# Changing a minibinder against an ATP synthase subunit

The surface this binder covers is a stretch of beta strands and neighboring loops, where hydrophobic side chains lie among polar and charged ones. It belongs to an ATP synthase F1 complex delta/epsilon subunit N-terminal domain-containing protein from the Patescibacteria group.

Target sequence, possibly one domain of the protein: MIETEKEKILQVRINKATEVVWEGEALSVSSRNAKGEFDILGMHSNFICLVRDDPIKIIQLDGTSNTYNFKQSVLFVNNNTVKIYSNIE

Starting binder, a helical design of 89 residues: SEIEILQQKIHEIAKKVKEKFENGEISEKLYEKVIIFLAKVLFIFNGESEEDVEIYLEGLSELEEDIIEEIKALLDLAQKILEERKKNQ

Every structure and every effect on binding here comes from computation, not experiment. Each candidate is made from the current lead, the best design so far, and compared with it. Changes are always in the binder, and the starting design has no reliably predicted position on the target.

## His11→Asn, Ala14→Lys and Phe43→Ser

Together, these changes are predicted to destabilize binding. Positions 11 and 14 sit in helix 1, and 43 in helix 2. Neither design docks convincingly, so there are no contacts to explain the drop, and the starting design remains the lead.

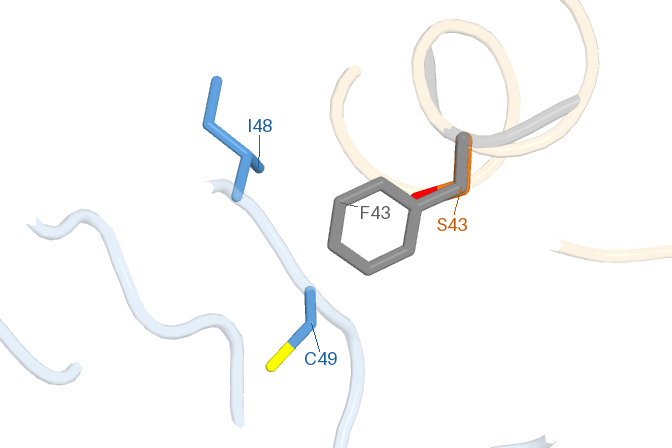
Phe43→Ser near target Ile48 and Cys49, with the old binder laid onto the new pose; old side chains are gray, new ones orange and target residues blue. Here and below, any dashes link polar atoms that lie close in one sampled model; the text goes by what most predictions agree on, which may be fewer bonds.

## Phe45→Ala

Phe45→Ala greatly strengthens predicted binding. The binder now has a credible pose, although Ala45, in helix 2, makes no lasting contact with the target. The effect may be indirect, with removal of the bulky ring letting the helices settle differently. This candidate becomes the current lead.

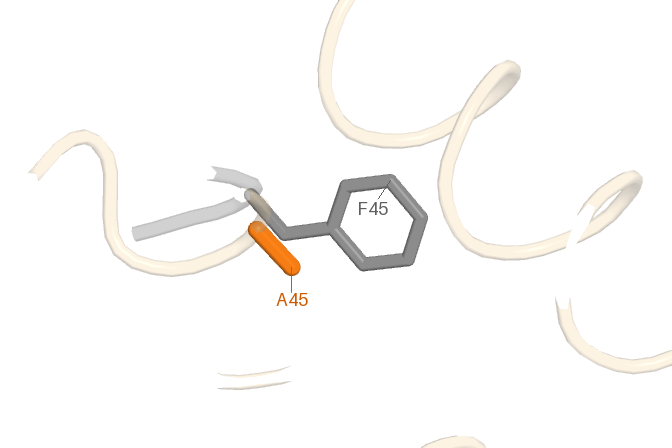
Phe45→Ala, with no target residue close enough to draw.

## Glu32→Lys, Leu38→Ile and Ala39→Phe

Predicted affinity declines sharply for this trio in helix 2, and the pose becomes unreliable. In the lead, Glu32 rests on target Leu50 and forms a salt bridge with target Arg52. Leu38 grazes target Ile88, while Ala39 fits against target Val74, Phe76 and Ile88. Lysine could repel the arginine and phenylalanine could crowd the patch, but the effects cannot be separated.

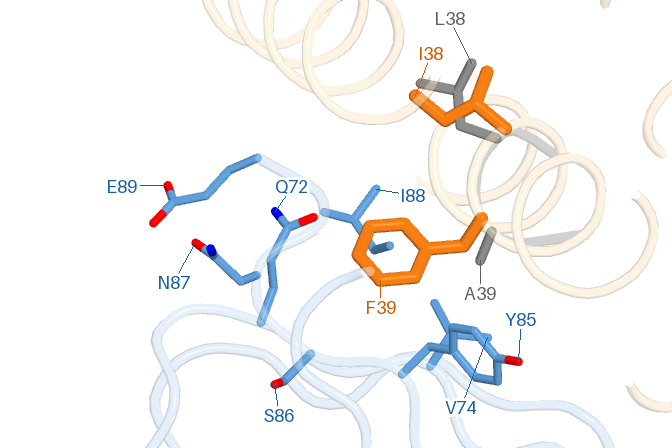
Ala39→Phe and Leu38→Ile laid onto the earlier pose, near target Gln72, Val74, Tyr85 and Ile88.

## Glu51→Asp

Shortening this loop residue is destabilizing for the modelled complex. Neither acid keeps a contact with the target. Elsewhere, binder Tyr31 and Ile35 lose their packing on target Arg52 and Leu50, respectively, and binder Lys18 approaches the like charge of target Lys71. The loop may influence how the helices sit.

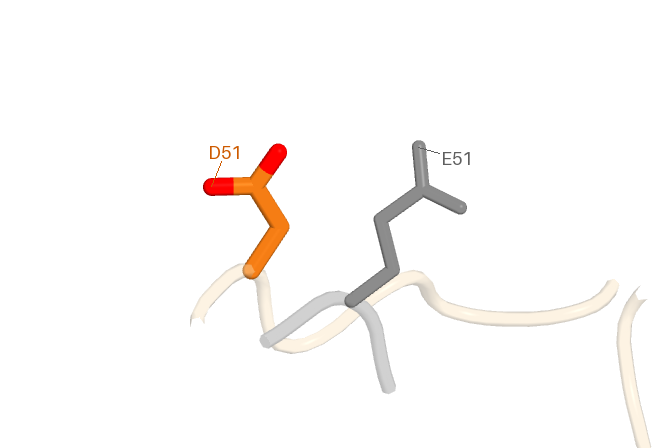
Glu51→Asp, with the old binder laid onto the new pose and no target residue within drawing range.

## Asp52→Gln

Asp52→Gln strengthens binding in the prediction. The loop aspartate has no stable partner on the target, whereas the longer, uncharged glutamine lies against target Asn78. Binder Val53 also gains packing on target Phe76, suggesting that the loop now adds to the interface. The change is carried forward.

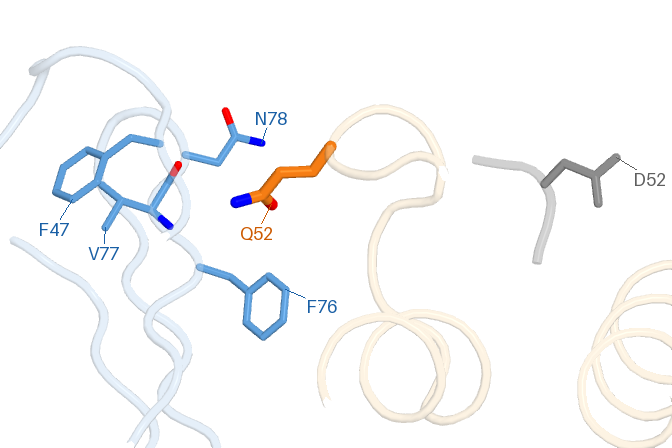
Asp52→Gln near target Phe76 and Asn78, with the old binder laid onto the new pose.

## Glu32→Ala

With Glu32→Ala, computed affinity falls steeply. Glutamate packs against target Leu50 and Arg52 and pairs with the arginine's charge, while alanine only brushes the leucine. Binder Tyr31 gains target Gln72, but binder Leu38, Glu48 and Val53 all lose contacts. Both the length and the charge of glutamate probably matter, which also fits the earlier lysine candidate.

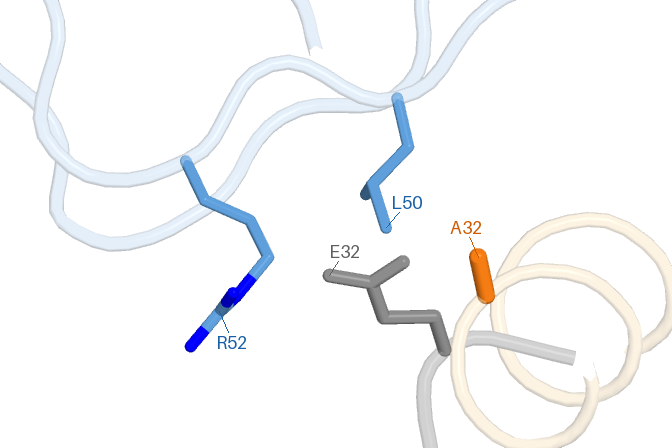
Glu32→Ala beside target Leu50 and Arg52.

## Ile36→Lys

This change is predicted to be strongly destabilizing. Ile36, in helix 2, sits against target Leu50, and with lysine the binder no longer finds a dependable pose. The likely cost is placing a charge where two hydrophobic side chains meet.

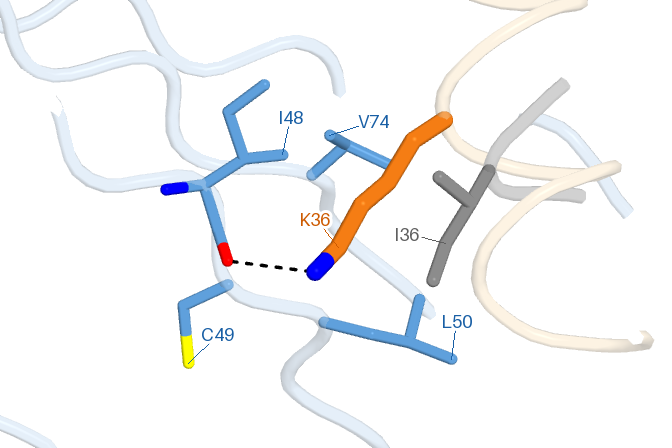
Ile36→Lys among target Ile48, Leu50 and Val74.

## Phe43→Tyr

Phe43→Tyr greatly weakens modelled binding. The phenylalanine lies against target Phe76, Lys83 and Tyr85, and adding a single hydroxyl leaves the docking uncertain. That group may lack room, or may be buried without a hydrogen-bond partner.

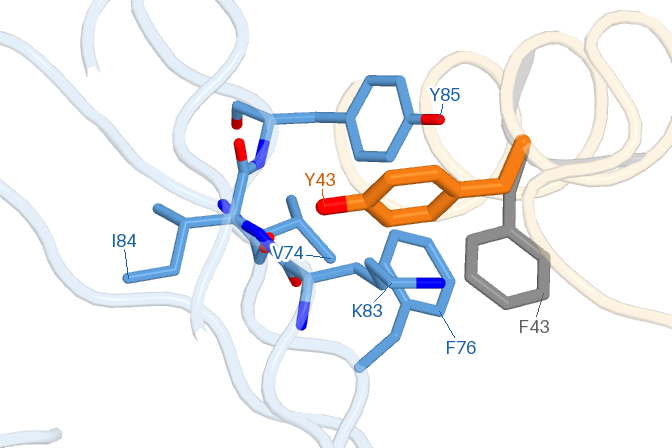
Phe43→Tyr laid onto the earlier pose, near target Phe76, Lys83 and Tyr85.

## His11→Asn

Expected affinity declines with His11→Asn alone. Histidine packs on target Glu89 and hydrogen-bonds to its backbone, but the shorter asparagine only skims target Asn87, Ile88 and Glu89. Binder Glu32 and Leu38 also lose packing, and binder Asn46 loses its hydrogen bond to target Tyr85. A looser hold on helix 1 may unsettle helix 2.

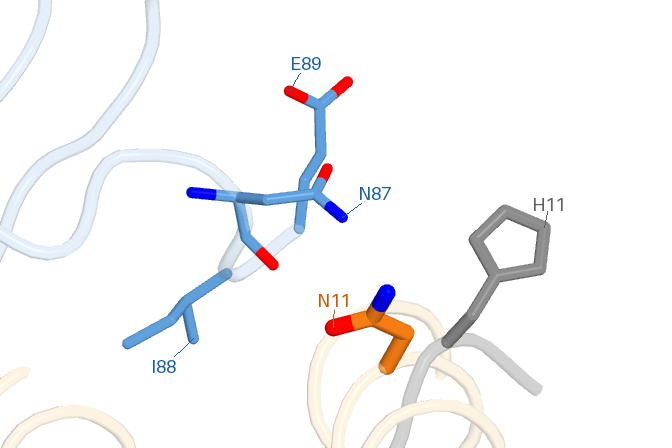
His11→Asn beside target Asn87, Ile88 and Glu89.

## Phe21→Ser

The prediction for Phe21→Ser is a large destabilization. This helix 1 ring makes only glancing contact with target Arg52, and serine has no steady contact. Binder Glu32 stops packing on that arginine, while binder Tyr31 gains target Gln72. These shifts hardly explain so large a drop, and the ring may mainly support the binder's own fold.

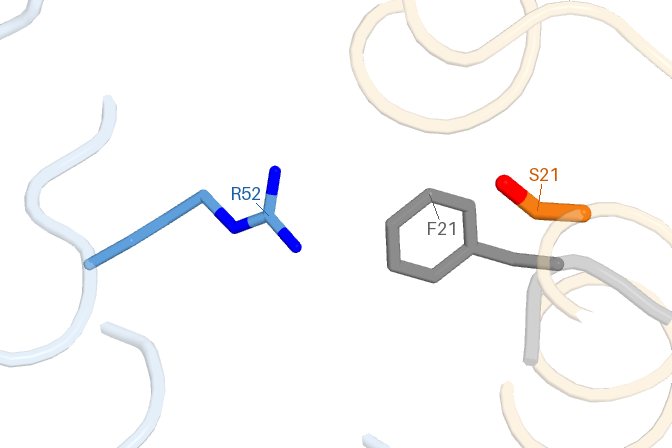
Phe21→Ser near target Arg52.

## His11→Lys, Ala14→Val and Phe43→Met

This combination strengthens predicted binding. Lys11 gives up histidine's hydrogen bond and just reaches target Glu89, while Val14 packs on that residue as alanine did. Met43 keeps target Phe76 and Tyr85 but lets go of target Lys83.

Binder Ile36 gains packing on target Ile48 and Val74, and binder Tyr31 on target Gln72. In exchange, binder Lys18 loses its packing and salt bridge with target Glu89, and binder Glu32 its packing on target Arg52. Flexible, nonpolar methionine may let helix 2 seat more closely, but no single change can take the credit. All three enter the current lead.

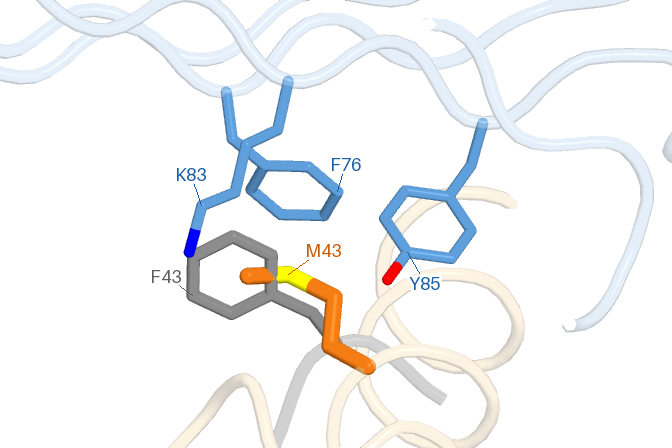
Phe43→Met against target Phe76, Lys83 and Tyr85.

## Gly59→Lys

Computed affinity holds steady with Gly59→Lys. Neither residue at this helix 3 position engages the target, which probably explains why the extra bulk and charge are tolerated. The lead keeps glycine.

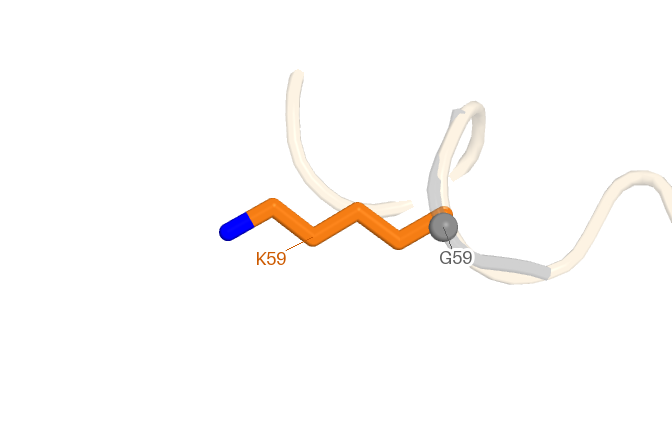
Gly59→Lys, with no target residue near enough to show.

## Phe21→Leu

Phe21→Leu is neutral for predicted binding. Leucine touches target Arg52 as lightly as phenylalanine does, and binder Tyr31 gains packing on that arginine. Set beside the serine result, this suggests that position 21 needs hydrophobic bulk but not necessarily a ring. Phe21 stays.

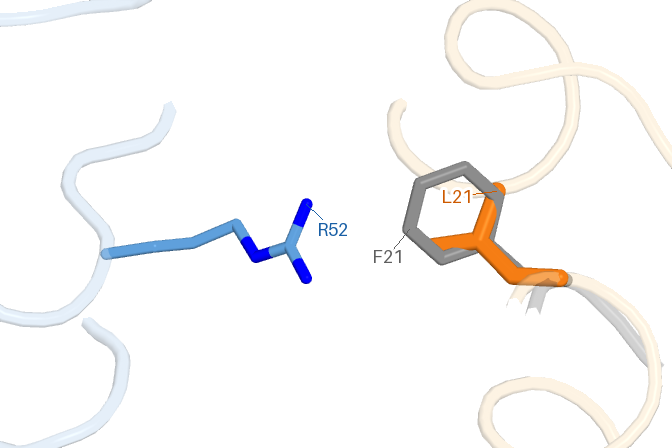
Phe21→Leu near target Arg52.

## Glu2→Met, Ile3→Met and Gln7→Leu

These changes at the start of helix 1 leave modelled binding about where it is. Position 2 stays off the target, Met3 packs on target Thr18 where isoleucine only grazed it, and Leu7 meets target Ala17 as glutamine did. Binder Phe21 gains packing on target Arg52, but binder Asn46 loses its hydrogen bond to target Tyr85. Gains and losses may cancel, and the lead is unchanged.

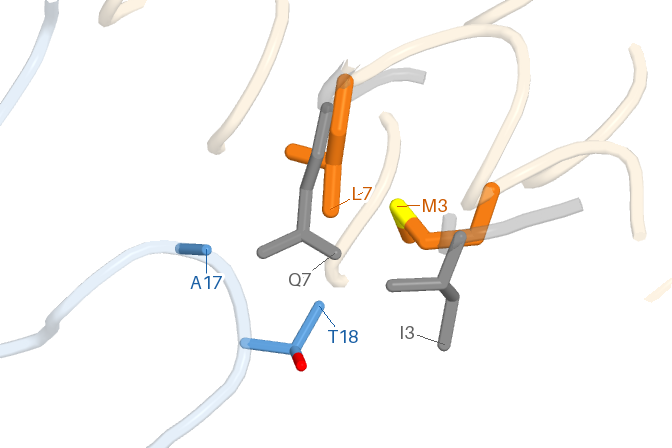
Gln7→Leu and Ile3→Met beside target Ala17 and Thr18.

## Glu62→Asp

For Glu62→Asp, expected affinity barely moves. The change shortens a loop side chain while keeping its charge, and neither version has a persistent contact with the target. It is not carried forward.

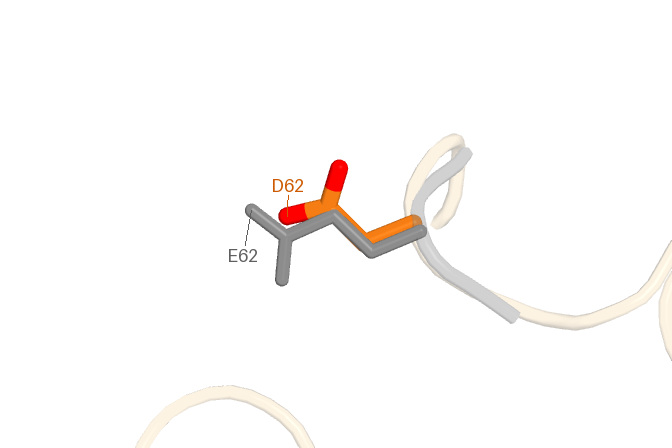
Glu62→Asp, with no target residue in drawing range.

## Val14→Asn, Ala39→Gly and Asn46→Asp

This set is heavily destabilizing in the prediction, leaving no trustworthy pose. In the lead, Val14 packs on target Glu89 and Ala39 on target Val74 and Phe76. Asn46, in helix 2, rests on target Thr18 and hydrogen-bonds to target Tyr85. Asparagine is more polar than valine, glycine removes a methyl group and tends to loosen helices, and aspartate cannot donate a hydrogen bond. Any of these could contribute.

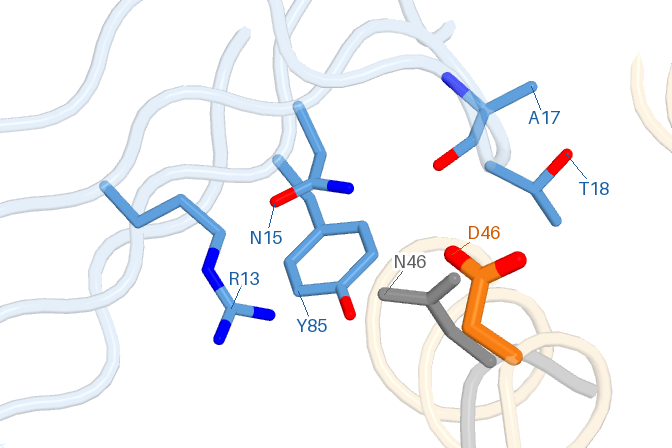
Asn46→Asp laid onto the earlier pose, near target Arg13, Thr18 and Tyr85.

## Ala39→Ser, Met43→Asn and Asn46→Leu

These changes greatly weaken predicted binding, and again the docking is uncertain. Serine and asparagine replace nonpolar side chains that cover target Val74, Phe76 and Tyr85, while leucine cannot make Asn46's hydrogen bond to that tyrosine. Mismatched polarity is a plausible cause, though the blame cannot be assigned to one position.

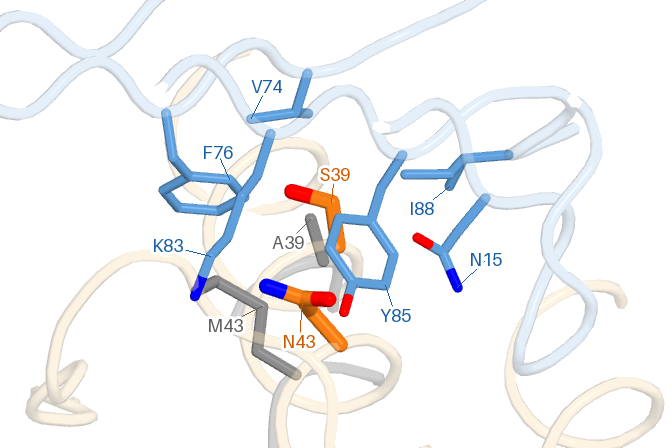
Ala39→Ser and Met43→Asn laid onto the earlier pose, near target Val74, Phe76 and Tyr85.

## What this target wants from a binder

The best design carries Phe45→Ala, Asp52→Gln, His11→Lys, Ala14→Val and Phe43→Met. Its interface is confidently modelled, and its predicted binding is far better than the starting design's.

Final sequence: SEIEILQQKIKEIVKKVKEKFENGEISEKLYEKVIIFLAKVLMIANGESEEQVEIYLEGLSELEEDIIEEIKALLDLAQKILEERKKNQ

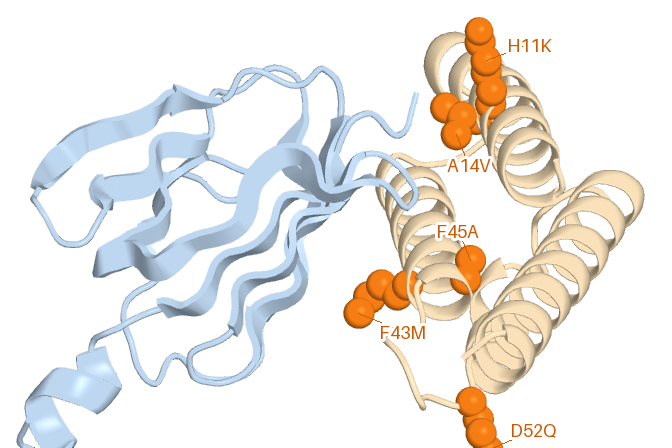
The final complex, with the target pale blue, the binder pale orange and side chains that differ from the start as orange spheres.

The predictions favor a helix with a nonpolar face laid across the target's strands. Binder Ile35, Ile36, Ala39, Leu42 and Met43 together cover target Ile48, Leu50, Val74, Phe76, Tyr85 and Ile88. Position 36 appears to need a hydrophobic side chain, and 43 a nonpolar one such as methionine or phenylalanine. Small alanine seems to suit 39, though its replacements come only in combinations.

Polar contacts border this core. Binder Glu28 forms the final salt bridge with target Arg52, with binder Glu32 nearby on target Leu50, and binder Tyr31 hydrogen-bonds to target Gln72. At the other end, binder Asn46 and Glu48 hydrogen-bond to target Tyr85, and Glu48 also pairs with target Arg13. Helix 1 adds packing through Gln7 on target Ala17 and Val14 on target Glu89.

Outside the core, the predictions favor alanine over phenylalanine at binder position 45, glutamine over aspartate at 52, glutamate over aspartate at 51, and hydrophobic bulk at 21. They argue against lysine at 36, tyrosine at 43, asparagine at 11 and trimming Glu32 to alanine.